User: The target is a GIY-YIG nuclease family protein from an unclassified Leptolyngbya: MEPCLPLNDFLTTKHLAGIYCIHNIKNQRKYVGKACQSIGARMQVHFGLMTKGEHHAKLMQADFCGYGEDAFCYEVLDTLPIRANDTLFEVMEYFWINSLNPEYNTIKNSLLKHRFKERLASVRSKRRSLQKEIETLTQRIQVCTEDITTANQEIEHLSRWLKKRQQIMQP

The starting minibinder is: DFDFFDRERDELFDEFMSAISRFSSSSSEEALRPLASAFRRLFFFATENGSDDADDYLELFLDLL

This is the structural model for those sequences.
């Protein structure tokens, strides 16, 4: 049995970021979500909205009204570093949504996978473009380096010529 | 230390591959948390160290799902 916190416990997870699961213990329905800063703060929002009858997850709102708040508890599925990038939070949320198939979540798993694949392709395309730009700049740096070498050789040659001319003129 | 980073990366990668194998063979709920933890640790390590491999780990993880 996984530990399950009362839905109105905002303090135990106040300083934790990660992925959480809200459980209805009467029917085993679930809601999976993420909190980038504070799971406790996110629970406070859920609890407030459901108490007011204003939660966007209509099935969960109806069950909250029908079964009461004591039917609900929550657990932490993953603790994530607060400094982790948004991709890690989104991927881990997707993992748990796909794995648990939570009845209260409204977005289909296949749509979420497609969105991640599109984002990954976009990021890779952007990286490829920047790599090509680096290659171009590297080639230009090489040309400039060769030009400097040529210029230094000419400066050395002219300096030697000027030194010989000064020696002739000072007798 | 360069050797320390290579060893930690290899350990995290091995744990991820082991978790994938266990998840693929059983698909049990008991395999979920180890798989999630192994990916999270490997991906976070890769991104914090600027590794080019982070995107490959992400794609591998998404392909499991």
């Amino acid at each position: 049995m996984e530990p399950c916190l009362p839905l109105n416990d905002f303090l135990t997870t106040k300083h934790l970021a990660g992925i959480y699961c809200i459980h209805n213990i009467k029917n085993q329905r679930k809601y999976v979500g993420k909190a980038c800063q504070s799971i406790g703060a996110r629970m406070q929002v859920h609890f407030g909205l459901m108490t007011k009858g204003e939660h966007h997850a209509k099935l969960m709102q109806a069950d909250f009204c029908g079964y009461g708040e004591d039917a609900f508890c929550y657990e932490v599925l993953d603790t994530l570093p607060i400094r982790a990038n948004d991709t890690l939070f989104e991927v881990m949320e997707y993992f748990w949504i796909n794995s648990l198939n939570p009845e209260y979540n409204t977005i289909k798993n296949s749509l979420l996978k497609h969105r991640f694949k599109e984002r990954l392709a976009s990021v890779r395309s952007k990286r490829r473009s920047l790599q090509k730009e680096i290659e171009t700049l590297t080639q230009r740096i090489q040309v400039c380096t060769e030009d400097i070498t040529t210029a230094n050789q000419e400066i050395e040659h002219l300096s030697r010529w000027l030194k010989k001319r000064q020696q002739i003129m000072q007798p | 230390d360069f050797d320390f980073f290579d060893r930690e990366r290899d350990e995290l990668f091995d744990e991820f591959m082991s978790a994938i194998s266990r998840f693929s063979s059983s698909s049990s709920e008991e395999a979920l948390r180890p798989l999630a933890s192994a990916f999270r640790r490997l991906f976070f390590f890769a991104t914090e160290n600027g590794s080019d491999d982070a995107d490959d780990y992400l794609e591998l993880f998404l392909d499991l799902l």

Where do they meet?

Reply: All structures and binding effects here are model predictions, not experimental findings. The binder's second and third helices cover a hydrophobic target patch including Leu88, Val91, Met92, Tyr94, Phe95 and Trp96. Around it, binder arginines pair with target Glu75 and Asp78, while acidic binder residues meet target Lys117, Arg124 and Arg127.

User: What do the binder swaps Asp55Lys, Leu62Val and Leu65Tyr do together?

Reply: This mutant greatly underperforms the start in silico and is discarded. Originally, binder Asp55 pairs with target Arg127, and the leucines cover target Tyr94, Phe95 and Phe116. The mutant has no reliable placement. Charge repulsion or a poorer hydrophobic fit could contribute.

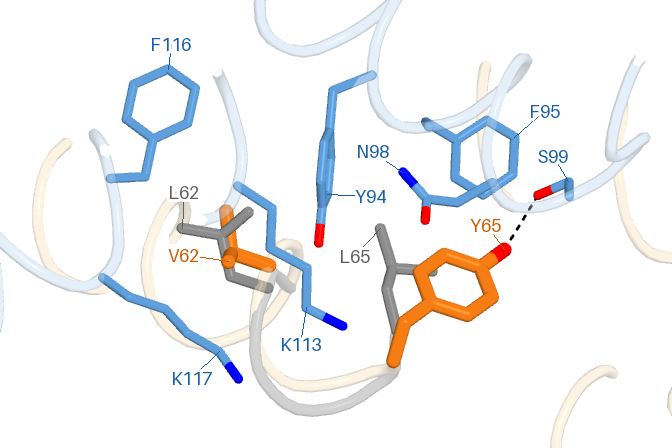
Leu65Tyr and Leu62Val near target Tyr94, Phe95 and Phe116, with old side chains gray, new ones orange and target residues blue. Each close-up shows one of several predicted models, with close polar atoms joined by dashes; some don't hold up in repeat predictions, and the text doesn't count them.

User: What about Phe2Arg, Ser26Gly and Thr47Asp?

Reply: They are predicted to improve binding, and this mutant becomes the working design. Before and after, binder positions 2 and 26 make no lasting target contact, and position 47 only grazes target Asn85. Binder Arg33 and Asp52 gain contact with target Leu77 and Arg127, respectively, but the swapped residues' own contacts don't explain the gain.

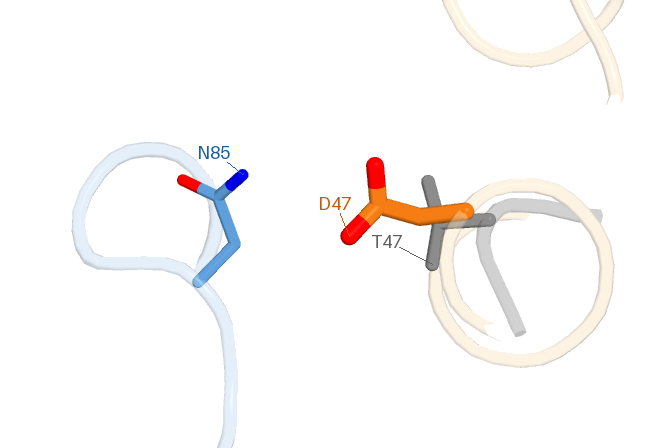
Thr47Asp beside target Asn85.

User: And Phe39Arg?

Reply: It is predicted to impair binding severely, so Phe39 stays. That binder ring rests on target Val91 and Met92, whereas the mutant cannot be placed with confidence. Burying a charge among these nonpolar side chains is probably costly.

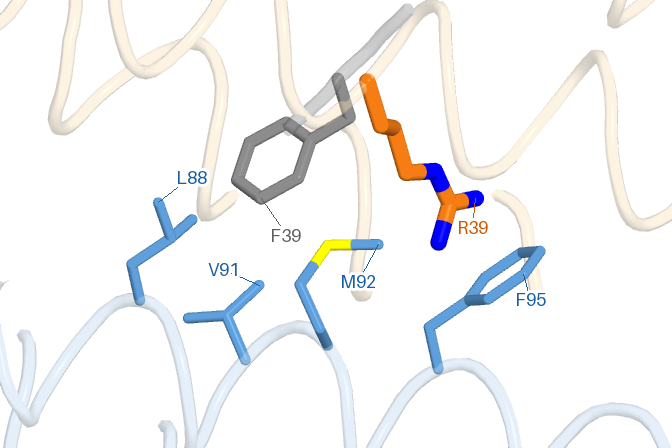
Phe39Arg near target Leu88, Val91 and Met92.

User: How does Leu32Glu fare?

Reply: It underperforms the working design by a wide margin in silico and is dropped. Leucine lies against target Phe95, Trp96 and Ser99. Glutamate keeps Phe95 and hydrogen-bonds to Ser99 but loses Trp96, while binder Arg33 loses target Glu75 and Leu77. A negative charge may suit this aromatic surface poorly and unsettle the neighboring arginine.

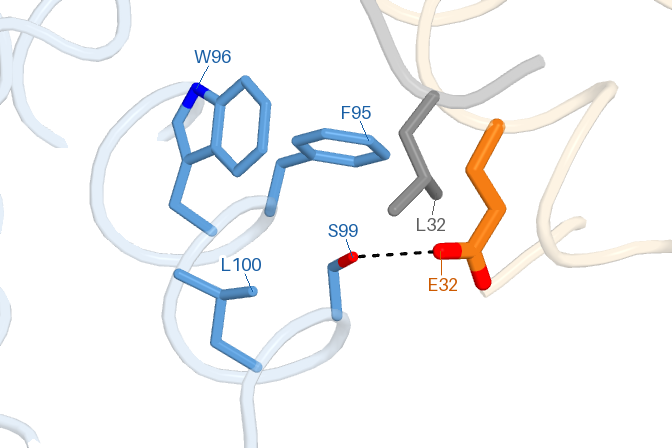
Leu32Glu beside target Phe95, Trp96 and Ser99.

User: What happens with Glu59Arg?

Reply: The swap is predicted to impair binding and is not kept. Glutamate touches target Leu120 and forms a salt bridge with target Arg124. Arginine instead puts positive charge near target Arg124 and Arg127, suggesting repulsion. Binder Asp56 also loses its bridge to that same Arg124.

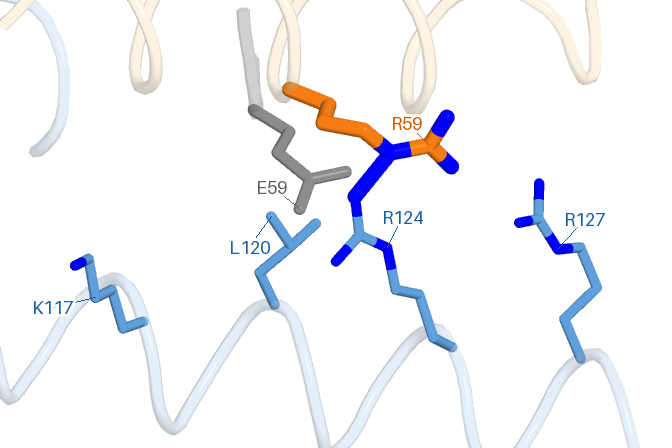
Glu59Arg near target Leu120, Arg124 and Arg127.

User: And Phe61Ile?

Reply: This mutant underperforms in silico, leaving the working design unchanged. Phenylalanine spans target Val91 and Phe95, while isoleucine reaches only Phe95. Its shape, branched close to the backbone, may fit this helical position poorly.

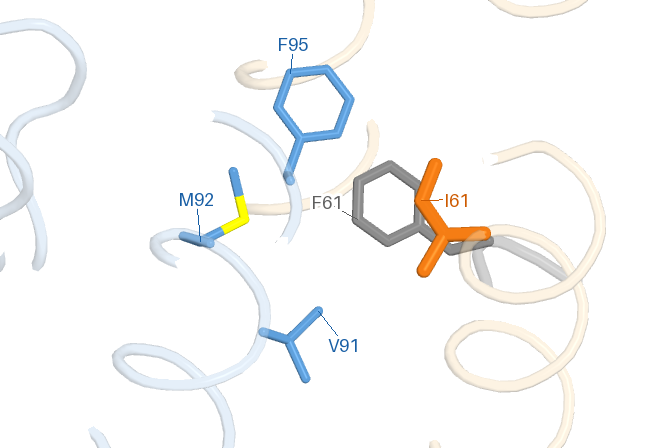
Phe61Ile beside target Val91, Met92 and Phe95.

User: What about Arg40Glu, Leu58Glu and Asp63Ala?

Reply: Together they are predicted to impair binding sharply, and none is kept. In the working design, Arg40 pairs with target Asp78, Leu58 covers target Val91, and Asp63 pairs with target Lys117. No dependable bound arrangement emerges for the mutant. Placing acids beside an acid and a hydrophobic patch, while removing a salt bridge, offers several possible causes.

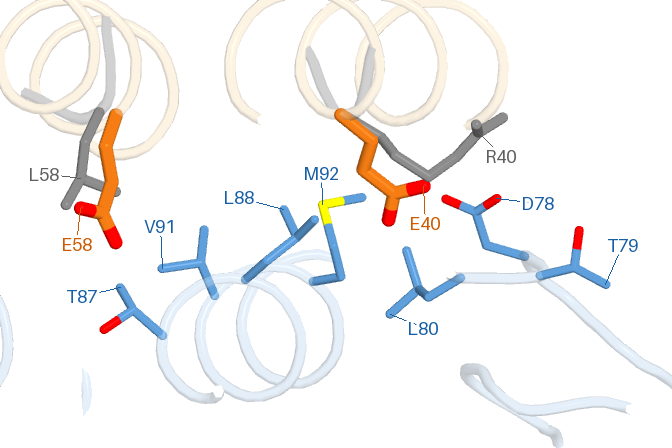
Arg40Glu and Leu58Glu, overlaid on the earlier design's pose, near target Asp78 and Val91.

User: How about Leu32Ala, Phe44Tyr and Asp52Gly?

Reply: In silico, the mutant underperforms badly and is set aside. Binder Ala32 retains target Phe95 and Trp96 but loses Ser99. Tyrosine keeps phenylalanine's partners, target Pro81, Ala84 and Leu88, and glycine trades aspartate's contact with target Arg127 for a backbone hydrogen bond. These modest changes don't explain so large a loss.

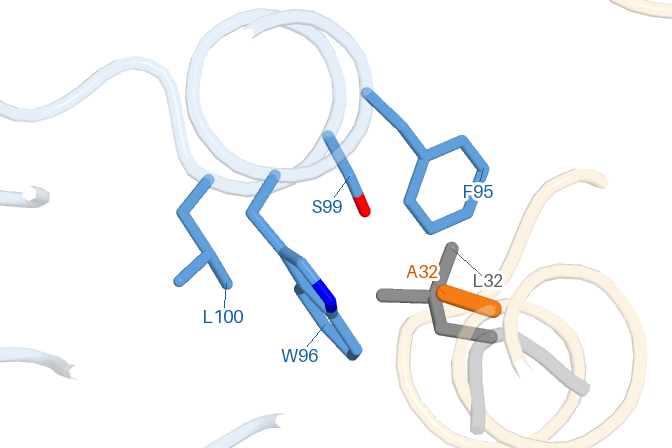
Leu32Ala near target Phe95, Trp96 and Ser99.

User: What does Phe43Tyr do?

Reply: It outperforms the working design in silico and is carried forward. The ring still sits against target Leu88, and tyrosine adds a hydrogen bond to target Asn85. Binder Glu48 also gains a salt bridge with target Arg83. A ring tipped with a hydroxyl plausibly suits this boundary between nonpolar helix and polar loop.

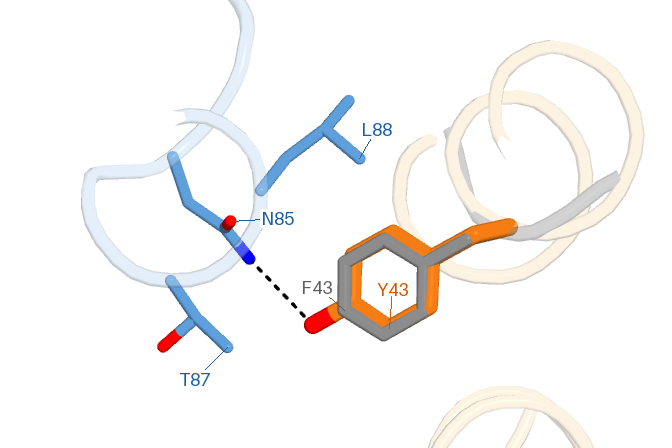
Phe43Tyr beside target Asn85, Thr87 and Leu88.

User: And Ala36Leu?

Reply: This swap is predicted to impair binding greatly, so alanine remains. Its methyl group nestles against target Phe95 and Trp96, while the leucine mutant has no trustworthy placement. There is probably too little room for the larger side chain.

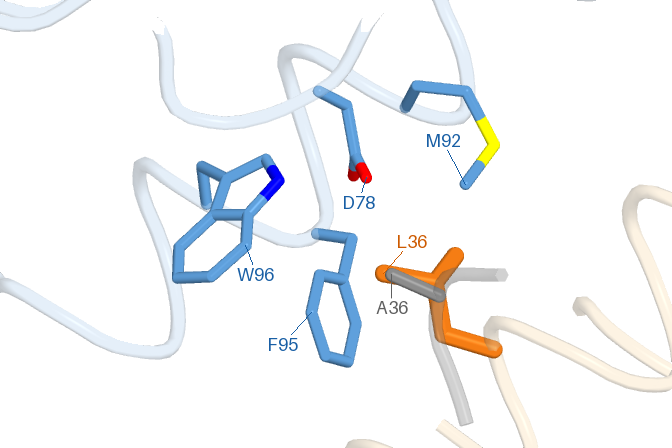
Ala36Leu near target Met92, Phe95 and Trp96.

User: What about Phe39Tyr, Leu62Lys and Asp63Val?

Reply: The mutant underperforms heavily in silico and is discarded. Binder Phe39 normally meets target Leu88, Val91 and Met92; binder Leu62 meets target Val91, Tyr94 and Phe116; and binder Asp63 pairs with target Lys117. How the mutant would sit is unresolved. Polar groups in the hydrophobic patch and the missing salt bridge could each matter.

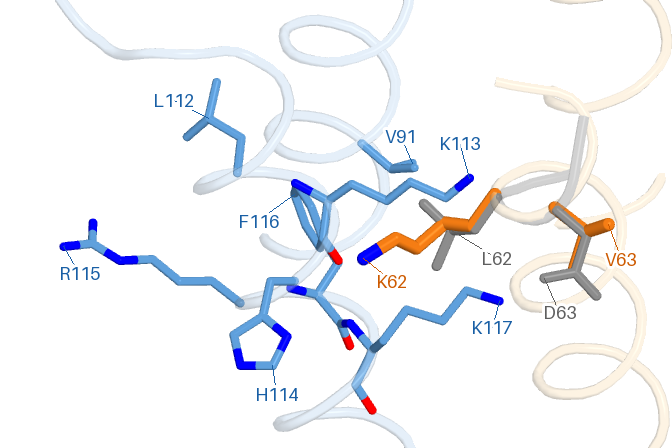
Leu62Lys and Asp63Val, overlaid on the earlier design's pose, near target Val91, Phe116 and Lys117.

User: How do Leu32Ala, Glu48Ala and Leu58Ile fare?

Reply: They are predicted to impair binding strongly, so the working design stands. Binder position 32 again loses target Ser99, and position 48 loses its bridge to target Arg83. Isoleucine only brushes target Val91 and Leu120, where leucine sits snugly. Looser packing may contribute, though no swap can be singled out.

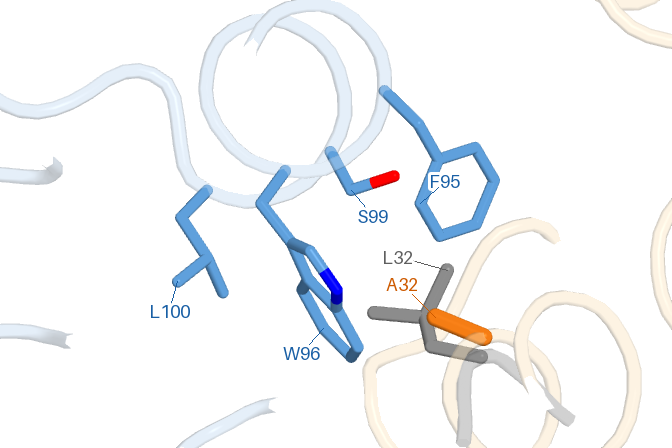
Leu32Ala beside target Phe95, Trp96 and Ser99.

User: And Phe61Leu?

Reply: Predicted binding is about unchanged, and phenylalanine stays. Leucine keeps target Phe95 but loses Val91 and Met92, and binder Tyr43 loses its hydrogen bond to target Asn85. Since isoleucine keeps the same partner yet underperforms in the earlier design, shape may matter more here than aromaticity.

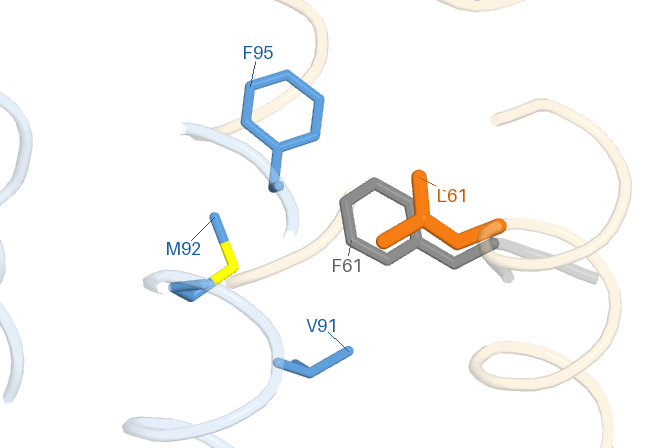
Phe61Leu near target Val91, Met92 and Phe95.

User: What do Arg40Ala, Leu64Ala and Leu65Phe do?

Reply: This mutant outperforms the working design in silico and replaces it. Binder position 40 gives up target Asp78, Thr79 and Leu80 to rest against target Met92. Binder Phe65 keeps target Tyr94 and Phe95 and adds Asn98, while position 64 has no persistent partner either way. The new packing may outweigh the lost salt bridge, but the credit belongs to the set.

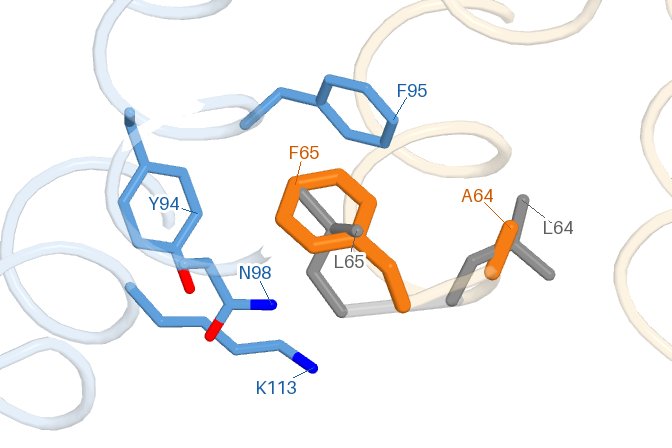
Leu65Phe and Leu64Ala with target Tyr94, Phe95 and Asn98.

User: What about Ser18Ala, Leu32Gln and Ala36Gly?

Reply: The mutant roughly matches the working design in silico and is not adopted. Binder position 18 remains without a regular partner. Glutamine keeps target Trp96 and Ser99 but loses Phe95, while glycine loses target Trp96 and only skims Met92 and Phe95. Tolerance of glutamine in this combination suggests that glutamate's problem at position 32 is charge more than polarity.

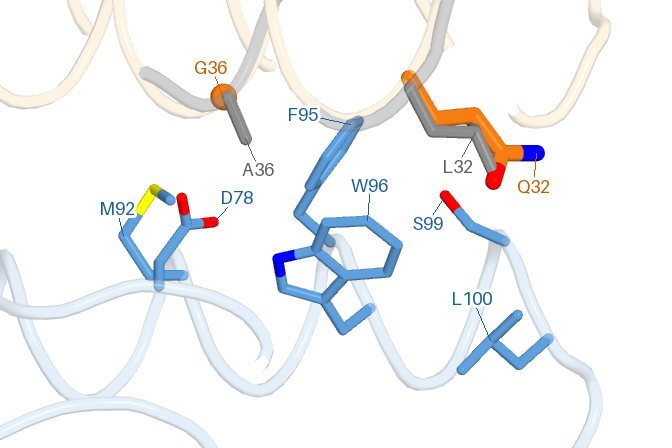
Leu32Gln and Ala36Gly near target Met92, Phe95, Trp96 and Ser99.

User: And Phe44His?

Reply: It makes little difference to predicted binding, so phenylalanine is retained. Either ring lies against target Pro81 and Ala84, suggesting that this loop accepts both. Target Asn85 loses its hydrogen bond to binder Tyr43 but gains packing from binder Asp47.

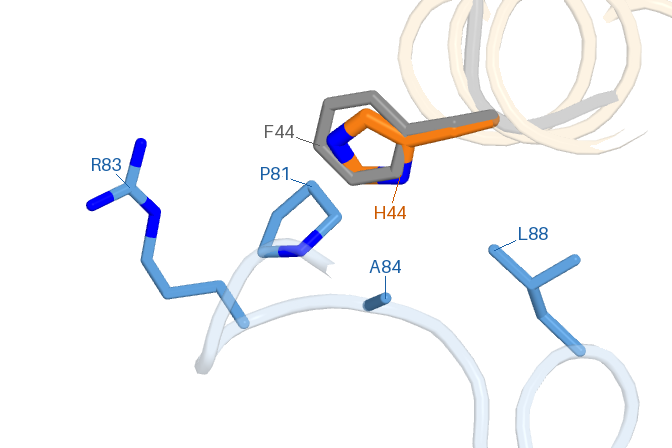
Phe44His beside target Pro81 and Ala84.

User: Which design comes out best?

Reply: The one carrying Phe2Arg, Ser26Gly, Arg40Ala, Phe43Tyr, Thr47Asp, Leu64Ala and Leu65Phe. It far outperforms the start in silico, with a confidently predicted interface.

Its sequence is: DRDFFDRERDELFDEFMSAISRFSSGSSEEALRPLASAFARLYFFADENGSDDADDYLELFLDAF

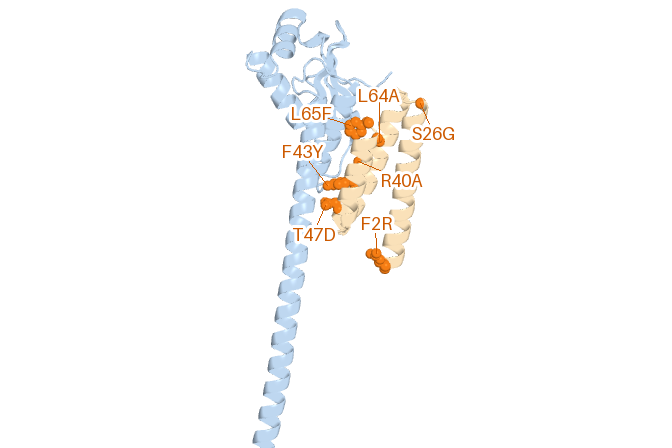
The final complex, with the target pale blue, the binder pale orange and side chains that differ from the start as orange spheres.

User: What does this target want from a binder?

Reply: The predictions favor a hydrophobic face, with binder Leu32, Leu35, Phe39, Leu58, Phe61, Leu62 and Phe65 covering the target helix around Val91 and Phe95. They favor a small residue at binder position 36 and tyrosine at 43, within reach of target Asn85. Along the third helix, binder Asp55, Asp56, Glu59 and Asp63 complement target Lys117, Arg124 and Arg127, though only Glu59 is probed alone.

The binder appears to tolerate histidine at 44, leucine at 61 and, alongside other swaps, alanine at 40. The predictions argue against arginine at 39 or 59, glutamate at 32, isoleucine at 61 and bulk at 36. Alanine at 32 and charges at 58 or 62 are also suspect, though they appear only in combinations.